User: This nanobody covers a helical face of small ribosomal subunit protein bS20, from the PVC group, where basic residues mix with alanines and leucines.

Target: MPHHQAQKKSLRQDAKRYERNRSAKSRVRTLEKKLRATLAKGDVEGARAQFKDVQKALDHAKSRKLLKAETVSRKKGQLAKHVNALAASSAQ

Starting binder: EVQLVESGGGQVETGGSLRLSCQASGSGFEDYLMAWFRQRPGKEREFVATIGGRDGTITYGSSVKGRFTISRDNAKSTVYLQMNSLKPEDTAVYYCYANDGRRESWGQGTQVTVSS

Backbone model:
């Protein structure tokens, strides 16, 4: 039953793809939450490192078409402003 | 570049409240990240609160969370800091800050003194 087996394989591949996509979106949210907590503590170096992680996760979600390019650019810009504000205080 | 003017500082007893204001001049206020910083005696300037422009995202420093509230009125180009349950360690010069993604601006600062 080649047609039947190919159909079952396609359904399992669809389920795996869905789970990976859900995990990618969840990773963006988790990393952003972590960054915002680090910003609240005033940890400039930690915030810079975590901002790089958020940028990678956003770019990954964009490449998988889970987030629109405009949304990714806007989130990066907004988070960059928060990181820059914290860094500006420590540069004094 | 935006110009920032703080007001509302002063002396208050422990447990009291103050409301700081910061008026911005220039266009594009609604796109700016606005923030409050403070410098306590003998300490480096530290983050107090931010409020994003169009996204409205708010972040508080851990020492003020639950006691301070940042807000903005885009029609008046003004950001506020409502400070409640004030403690002597809140004594500082408070600075308004604006960031448009390329340039940043600081106000002159307003003194807040909390007496025991």
């Amino acid at each position: 039953m080649p047609h039947h087996q190919a159909q079952k394989k396609s359904l399992r591949q669809d389920a795996k793809r869905y789970e990976r996509n859900r995990s990618a979106k969840s990773r963006v949210r988790t990393l952003e939450k972590k960054l915002r907590a680090t910003l609240a503590k005033g940890d400039v170096e930690g915030a810079r490192a975590q901002f790089k992680d958020v940028q990678k996760a956003l770019d990954h979600a964009k490449s998988r078409k889970l987030l629109k390019a405009e949304t990714v650019s806007r989130k990066k810009g907004q988070l960059a402003k928060h990181v820059n504000a914290l860094a500006a205080s420590s540069a004094q | 570049e935006v110009q920032l003017v703080e007001s509302g500082g002063g002396q208050v007893e422990t447990g009291g409240s103050l409301r700081l204001s910061c008026q911005a001049s220039g266009s594009g206020f609604e796109d700016y990240l606005m923030a409050w910083f403070r410098q306590r005696p003998g300490k480096e300037r530290e983050f107090v609160a931010t409020i994003g422009g169009r996204d409205g995202t708010i972040t508080y420093g851990s020492s003020v969370k639950g006691r301070f509230t940042i807000s903005r009125d885009n029609a008046k180009s003004t950001v506020y800091l409502q400070m409640n349950s004030l403690k002597p360690e809140d004594t500082a010069v408070y600075y308004c800050y604006a960031n448009d993604g390329r340039r940043e601006s600081w106000g002159q600062g307003t003194q807040v003194t909390v007496s025991s």

How does it sit?

Reply: The binder's CDR loops meet target Arg36, Gln78, Lys81 and His82, while its framework aromatics cover target Ala85, Leu86, Ala88 and Ser89. Numbering is sequential, not an antibody scheme. All structures and outcomes here are computed, not measured.

User: The first round swaps binder Tyr97Ile and Asp100Tyr. Tyr97 rests on target Ala85, and Asp100 grazes target Lys81. Is the pair predicted to strengthen or weaken binding?

Reply: Predicted to weaken it, with no reliable pose. Either swap could be responsible.

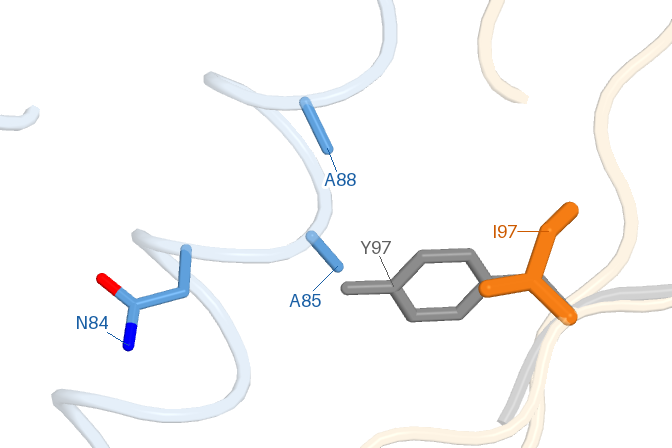
Tyr97Ile overlaid on the earlier pose near target Asn84, Ala85 and Ala88, with the old side chain gray, the new orange and the target blue. In every panel, a dashed line is a polar contact in that particular model; the text counts only contacts that most of the models share.

User: Imagine Asp31Glu, Thr57Arg and Asn99Asp instead. Asp31 makes a backbone hydrogen bond to target Lys81, Thr57 touches Arg36, and Asn99 brushes Lys81, Asn84 and Ala85. How would affinity compare?

Reply: Lower predicted affinity, and an uncertain pose. An arginine facing target Arg36 may be repelled, though that swap isn't isolated.

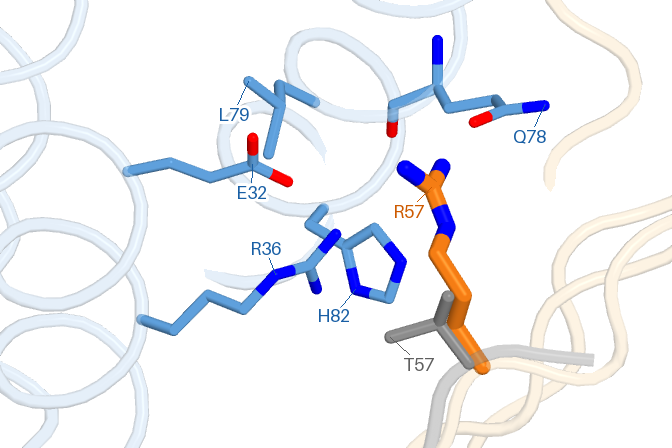
Thr57Arg overlaid on the earlier pose near target Arg36, Gln78 and His82.

User: What happens with Tyr97His alone, at the contact with target Ala85?

Reply: Predicted binding goes down, and no clear pose emerges. The smaller ring may cover Ala85 less well in this design.

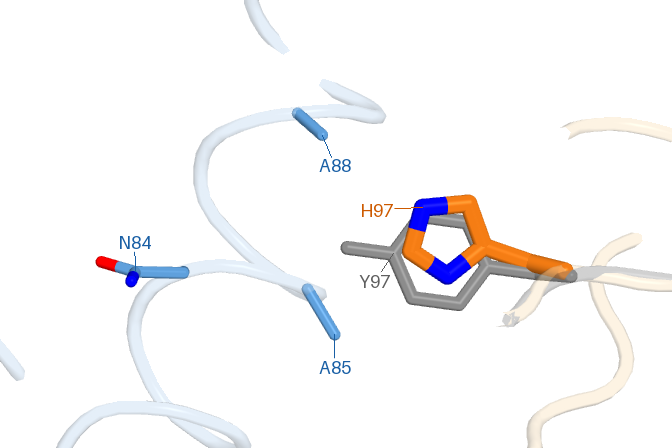
Tyr97His overlaid on the earlier pose near target Asn84, Ala85 and Ala88.

User: Is binding impaired by Asp100Tyr alone, where the aspartate skims target Lys81?

Reply: Yes, predicted binding is impaired and the pose is unresolved. Losing a negative charge near the lysine may matter, even without close contact.

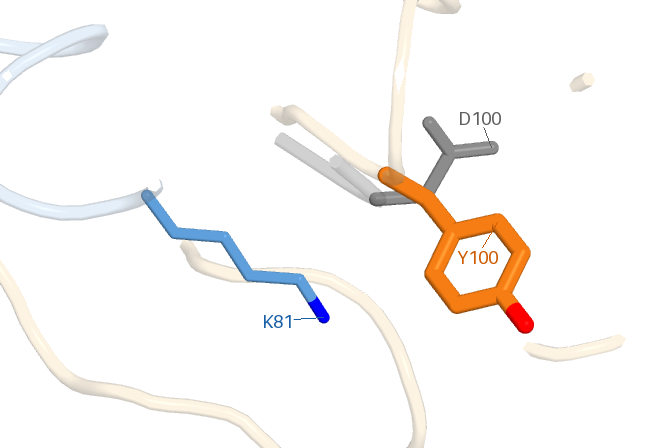
Asp100Tyr beside target Lys81.

User: Thr50 hydrogen-bonds to target His82, and Glu104 grazes Asn84 and Ala88. Is complex formation favoured by Thr50Gln with Glu104Met?

Reply: Disfavoured in the prediction, with no dependable pose. Glutamine may be too long to fit beside His82, but the methionine could also contribute.

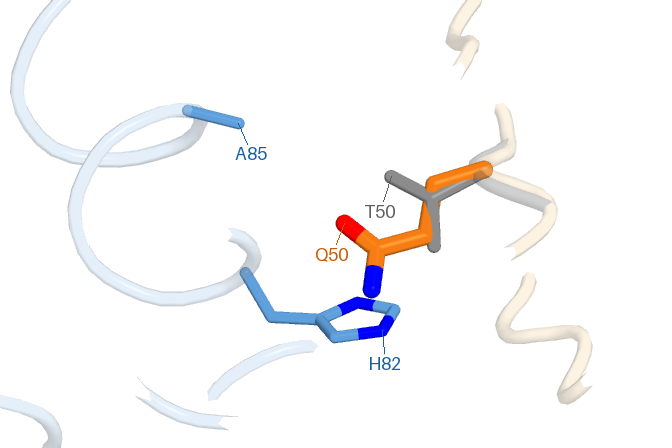
Thr50Gln overlaid on the earlier pose near target His82 and Ala85.

User: Gly28, in CDR1, has no lasting target contact. Does Gly28Asn strengthen or weaken binding?

Reply: It is predicted to weaken it, leaving the pose uncertain. Contacts don't explain this; the loop may need glycine's flexibility.

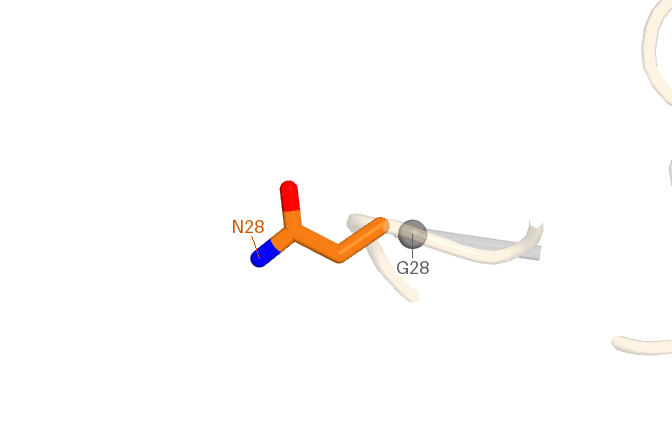
Gly28Asn, with no target residue close enough to draw.

User: Picture Gly53Asp with Thr57Tyr in CDR2. Gly53 makes no steady contact, and Thr57 touches target Arg36. How would affinity compare?

Reply: Higher predicted affinity, so this becomes the current lead. Asp53 forms a salt bridge with target Lys81, and Tyr57 lies against Arg36 and His82. Binder Asp55 gains a hydrogen bond to His82, while Thr50 loses its own and Ser62 loses its backbone bond to target Ala40. Charge pairing and a broad ring plausibly both help.

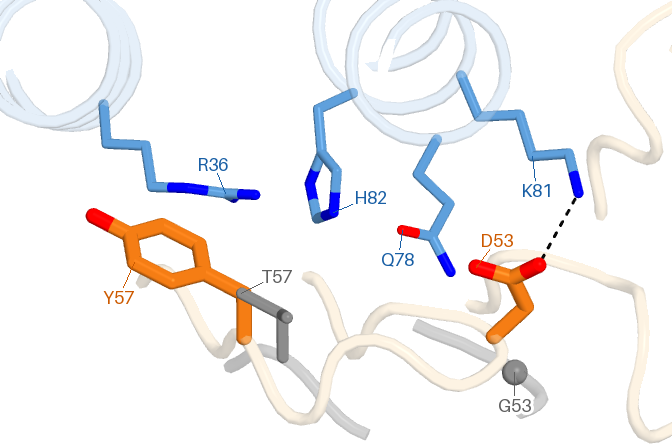
Thr57Tyr and Gly53Asp with target Arg36, Gln78, Lys81 and His82.

User: What happens with Leu33Asn, Thr50Tyr and Asp53Glu? Leu33 sits against target Lys81 and His82, Thr50 now just brushes His82 and Ala85, and Asp53 pairs with Lys81.

Reply: Predicted binding falls sharply, with no credible pose. Lost hydrophobic contact, crowding at position 50 or an overlong acid could each contribute.

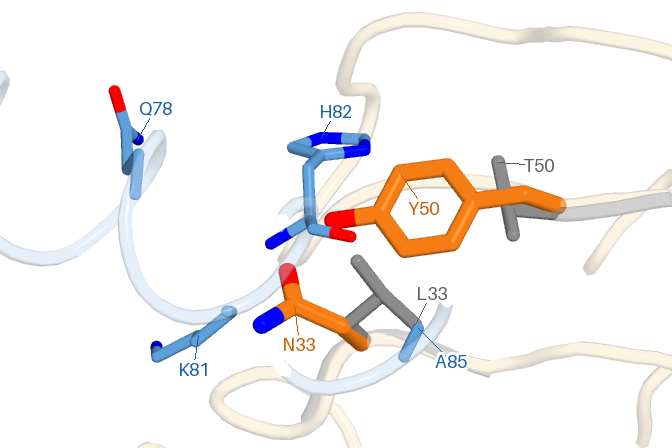
Leu33Asn and Thr50Tyr overlaid on the earlier pose near target Lys81, His82 and Ala85.

User: Arg54 hardly reaches target Gln78. Is binding impaired by Arg54Lys?

Reply: No, predicted binding is about the same, and the current lead stays. Lysine keeps the charge and the glancing contact, which probably explains the tolerance.

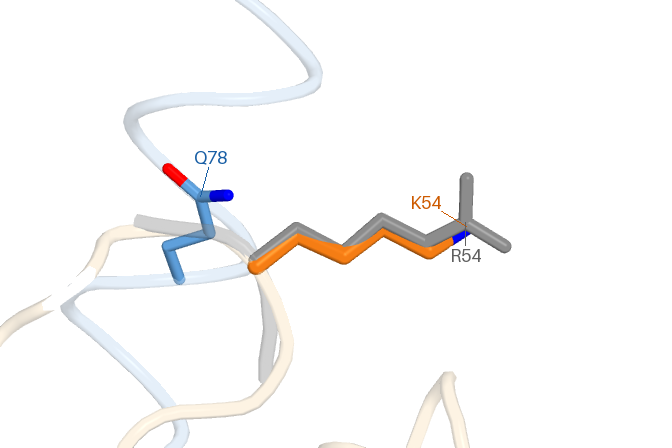
Arg54Lys beside target Gln78.

User: Is the complex favoured by Asp53Leu, replacing the partner of target Lys81?

Reply: Strongly disfavoured in the model, with no settled pose. Leucine is similar in size but cannot form a salt bridge, suggesting that the charge matters.

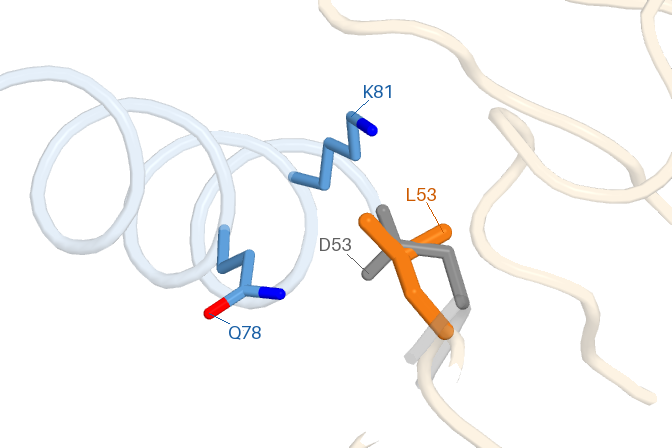
Asp53Leu overlaid on the earlier pose near target Gln78 and Lys81.

User: Do Thr50Ala and Arg103Val strengthen or weaken binding? Thr50 grazes target His82 and Ala85, and Arg103 has no steady contact.

Reply: They are predicted to strengthen it, and both join the current lead. Neither new residue holds a steady contact, but binder Leu33 gains target Ala85 while Thr59 slips off Ala40. A smaller residue 50 may let the surfaces settle, or removing a positive charge may suit this basic target.

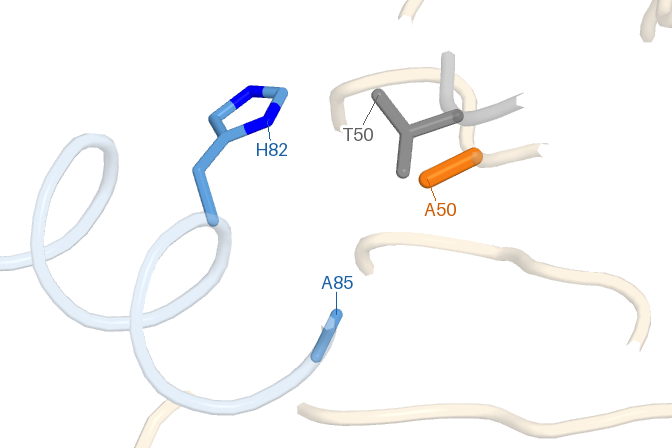
Thr50Ala near target His82 and Ala85.

User: Imagine Asp100Gly with Glu104Ser. Asp100 skims target Lys81, and Glu104 skims Asn84 and Ala88. How would affinity compare?

Reply: Much lower predicted affinity. Gly100 still grazes Lys81, and Ser104 loses touch. Nearby contacts shift, and binder Asp55 loses its hydrogen bond to target His82. Removing both acids may reduce attraction to the basic surface.

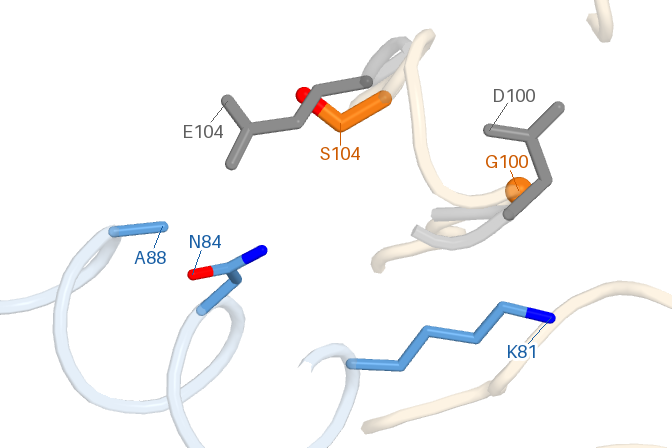
Asp100Gly and Glu104Ser with target Lys81, Asn84 and Ala88.

User: What about Leu33Ile, Gly52Tyr and Tyr57Met? Leu33 covers target Lys81, His82 and Ala85, and Gly52 brushes His82. Tyr57 lies against Arg36 and His82 and hydrogen-bonds to the Arg36 backbone.

Reply: Predicted binding drops steeply, without a reliable pose. All these positions border His82, so together the swaps probably spoil the fit around it.

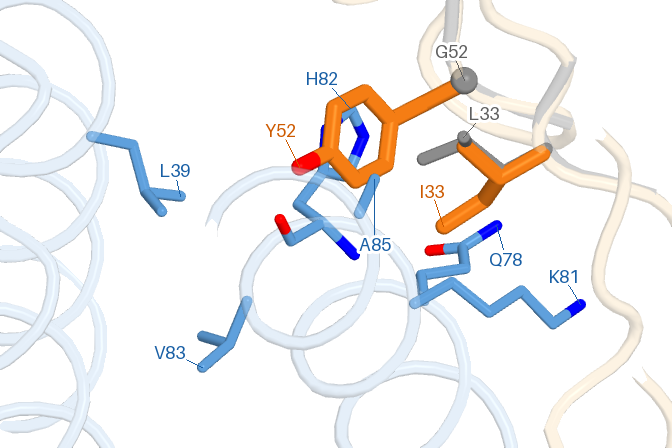
Leu33Ile and Gly52Tyr overlaid on the earlier pose near target Lys81, His82 and Ala85.

User: Tyr97 now touches both target Ala85 and Ala88. Is binding impaired by Tyr97His here?

Reply: Yes, severely in the prediction, and the pose is unclear. This design may rely on tyrosine spanning both alanines.

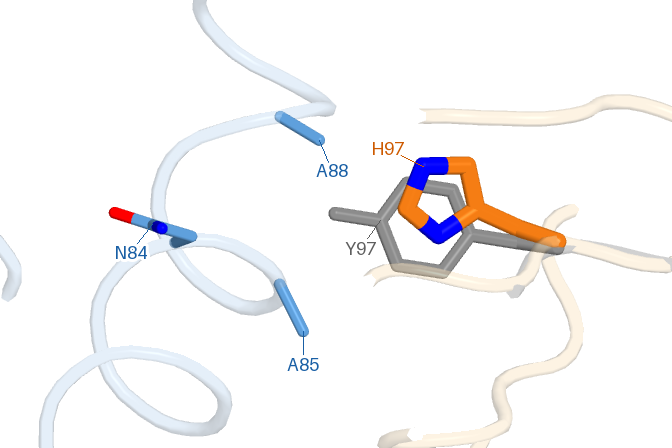
Tyr97His overlaid on the earlier pose near target Asn84, Ala85 and Ala88.

User: Is the complex favoured by Asp55Glu, Tyr57Phe and Tyr97Thr? Asp55 salt-bridges target Arg36 and hydrogen-bonds to His82, Tyr57 touches both, and Tyr97 covers Ala85 and Ala88.

Reply: Heavily disfavoured in the model, with no convincing pose. Phenylalanine lacks the hydroxyl that presumably bonds to the Arg36 backbone, but the longer acid or the lost ring at 97 could matter as much.

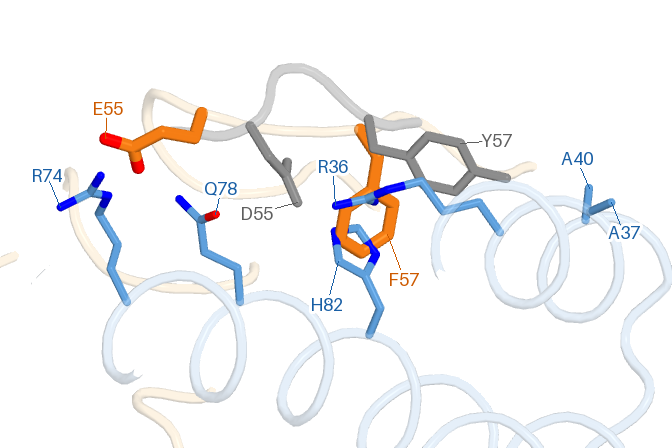
Tyr57Phe and Asp55Glu overlaid on the earlier pose near target Arg36, Arg74, Gln78 and His82.

User: Do Thr59Val, Arg102Gly and Glu104Gly strengthen or weaken binding? Thr59 grazes target Leu39 and Ala40, Arg102 has no steady contact, and Glu104 brushes Asn84 and Ala88.

Reply: They are predicted to strengthen it, and all enter the current lead. Val59 nestles against target Ala40 and His82, while neither glycine makes steady contact. Binder Phe37 shifts onto Ala85 and Leu86, Tyr57 reaches Gln78, and Asp55 loses its bridge to Arg36. Valine's extra hydrophobic surface may help, though the credit can't be separated. Glu104 appears dispensable here.

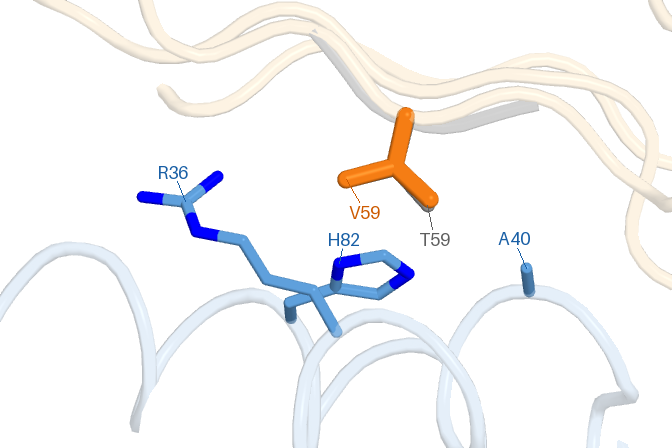
Thr59Val, with the old binder overlaid on the new pose, near target Arg36, Ala40 and His82.

User: Imagine Tyr97His on this design, where the tyrosine still covers target Ala85 and Ala88. How would affinity compare?

Reply: Higher predicted affinity, making it the current lead. His97 keeps only Ala85, and binder Ser62 and Asn99 lose hydrogen bonds to the target backbone, so contacts don't explain the gain. The same swap hurt earlier designs; perhaps the new CDR3 glycines or the shifted pose now accommodate it.

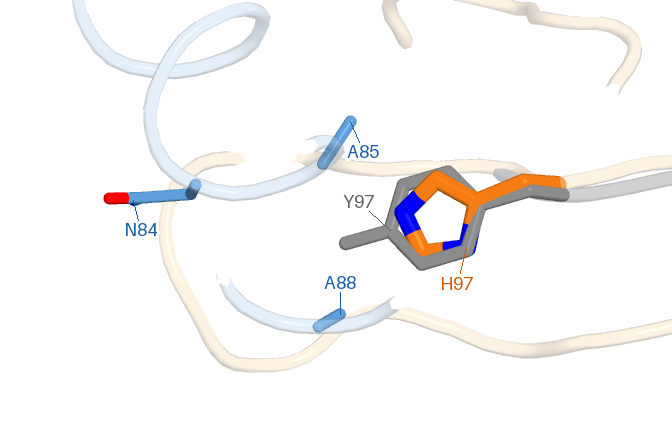
Tyr97His near target Asn84, Ala85 and Ala88.

User: What happens with Asp53Leu and Asn99Phe? Asp53 salt-bridges target Lys81, and Asn99 rests against that lysine.

Reply: Predicted binding goes far down, with no trustworthy pose. Asp53Leu was already damaging alone, so the lost bridge may suffice; phenylalanine's share is unknown.

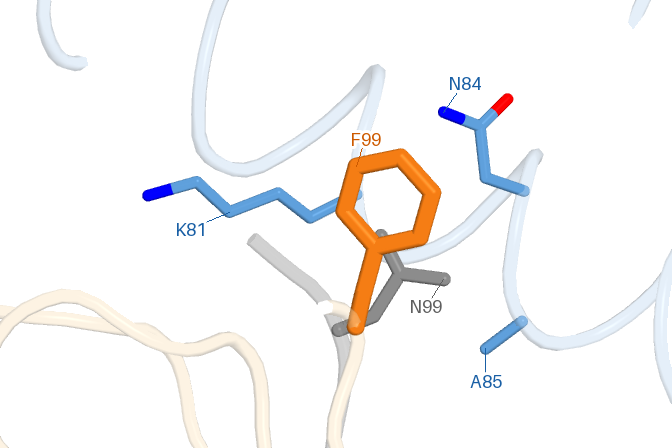
Asn99Phe overlaid on the earlier pose near target Lys81, Asn84 and Ala85.

User: Which design comes out best overall?

Reply: The one carrying Thr50Ala, Gly53Asp, Thr57Tyr, Thr59Val, Tyr97His, Arg102Gly, Arg103Val and Glu104Gly. It is predicted to bind far better than the start, with a confidently modelled interface.

Final binder: EVQLVESGGGQVETGGSLRLSCQASGSGFEDYLMAWFRQRPGKEREFVAAIGDRDGYIVYGSSVKGRFTISRDNAKSTVYLQMNSLKPEDTAVYYCHANDGGVGSWGQGTQVTVSS

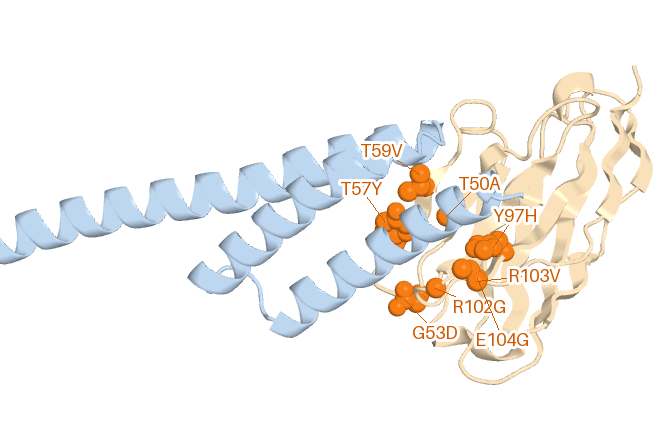
The final complex, with the target pale blue, the binder pale orange and the changed side chains as orange spheres.

User: So what does this target want from a binder?

Reply: The predictions favour acids facing its basic residues, most clearly Asp53 against target Lys81. In the final model, binder Asp55 also pairs with target Arg74. Around target His82, they favour a snug, largely hydrophobic set of binder residues: Leu33, Phe47, a small Ala50, Val59 and Tyr57, which also hydrogen-bonds to it and reaches Arg36, Gln78 and Leu79. Binder Phe37, Phe47 and Trp106 cover the target patch of Ala85, Leu86, Ala88 and Ser89, though none was varied. Histidine at 97 is favoured only alongside the later swaps.

The predictions argue against leucine at 53 and against replacing Gly28 or Asp100. Less certainly, since those swaps came in groups, they discourage bulk at 50 or 52 and a positive charge at 57, facing target Arg36.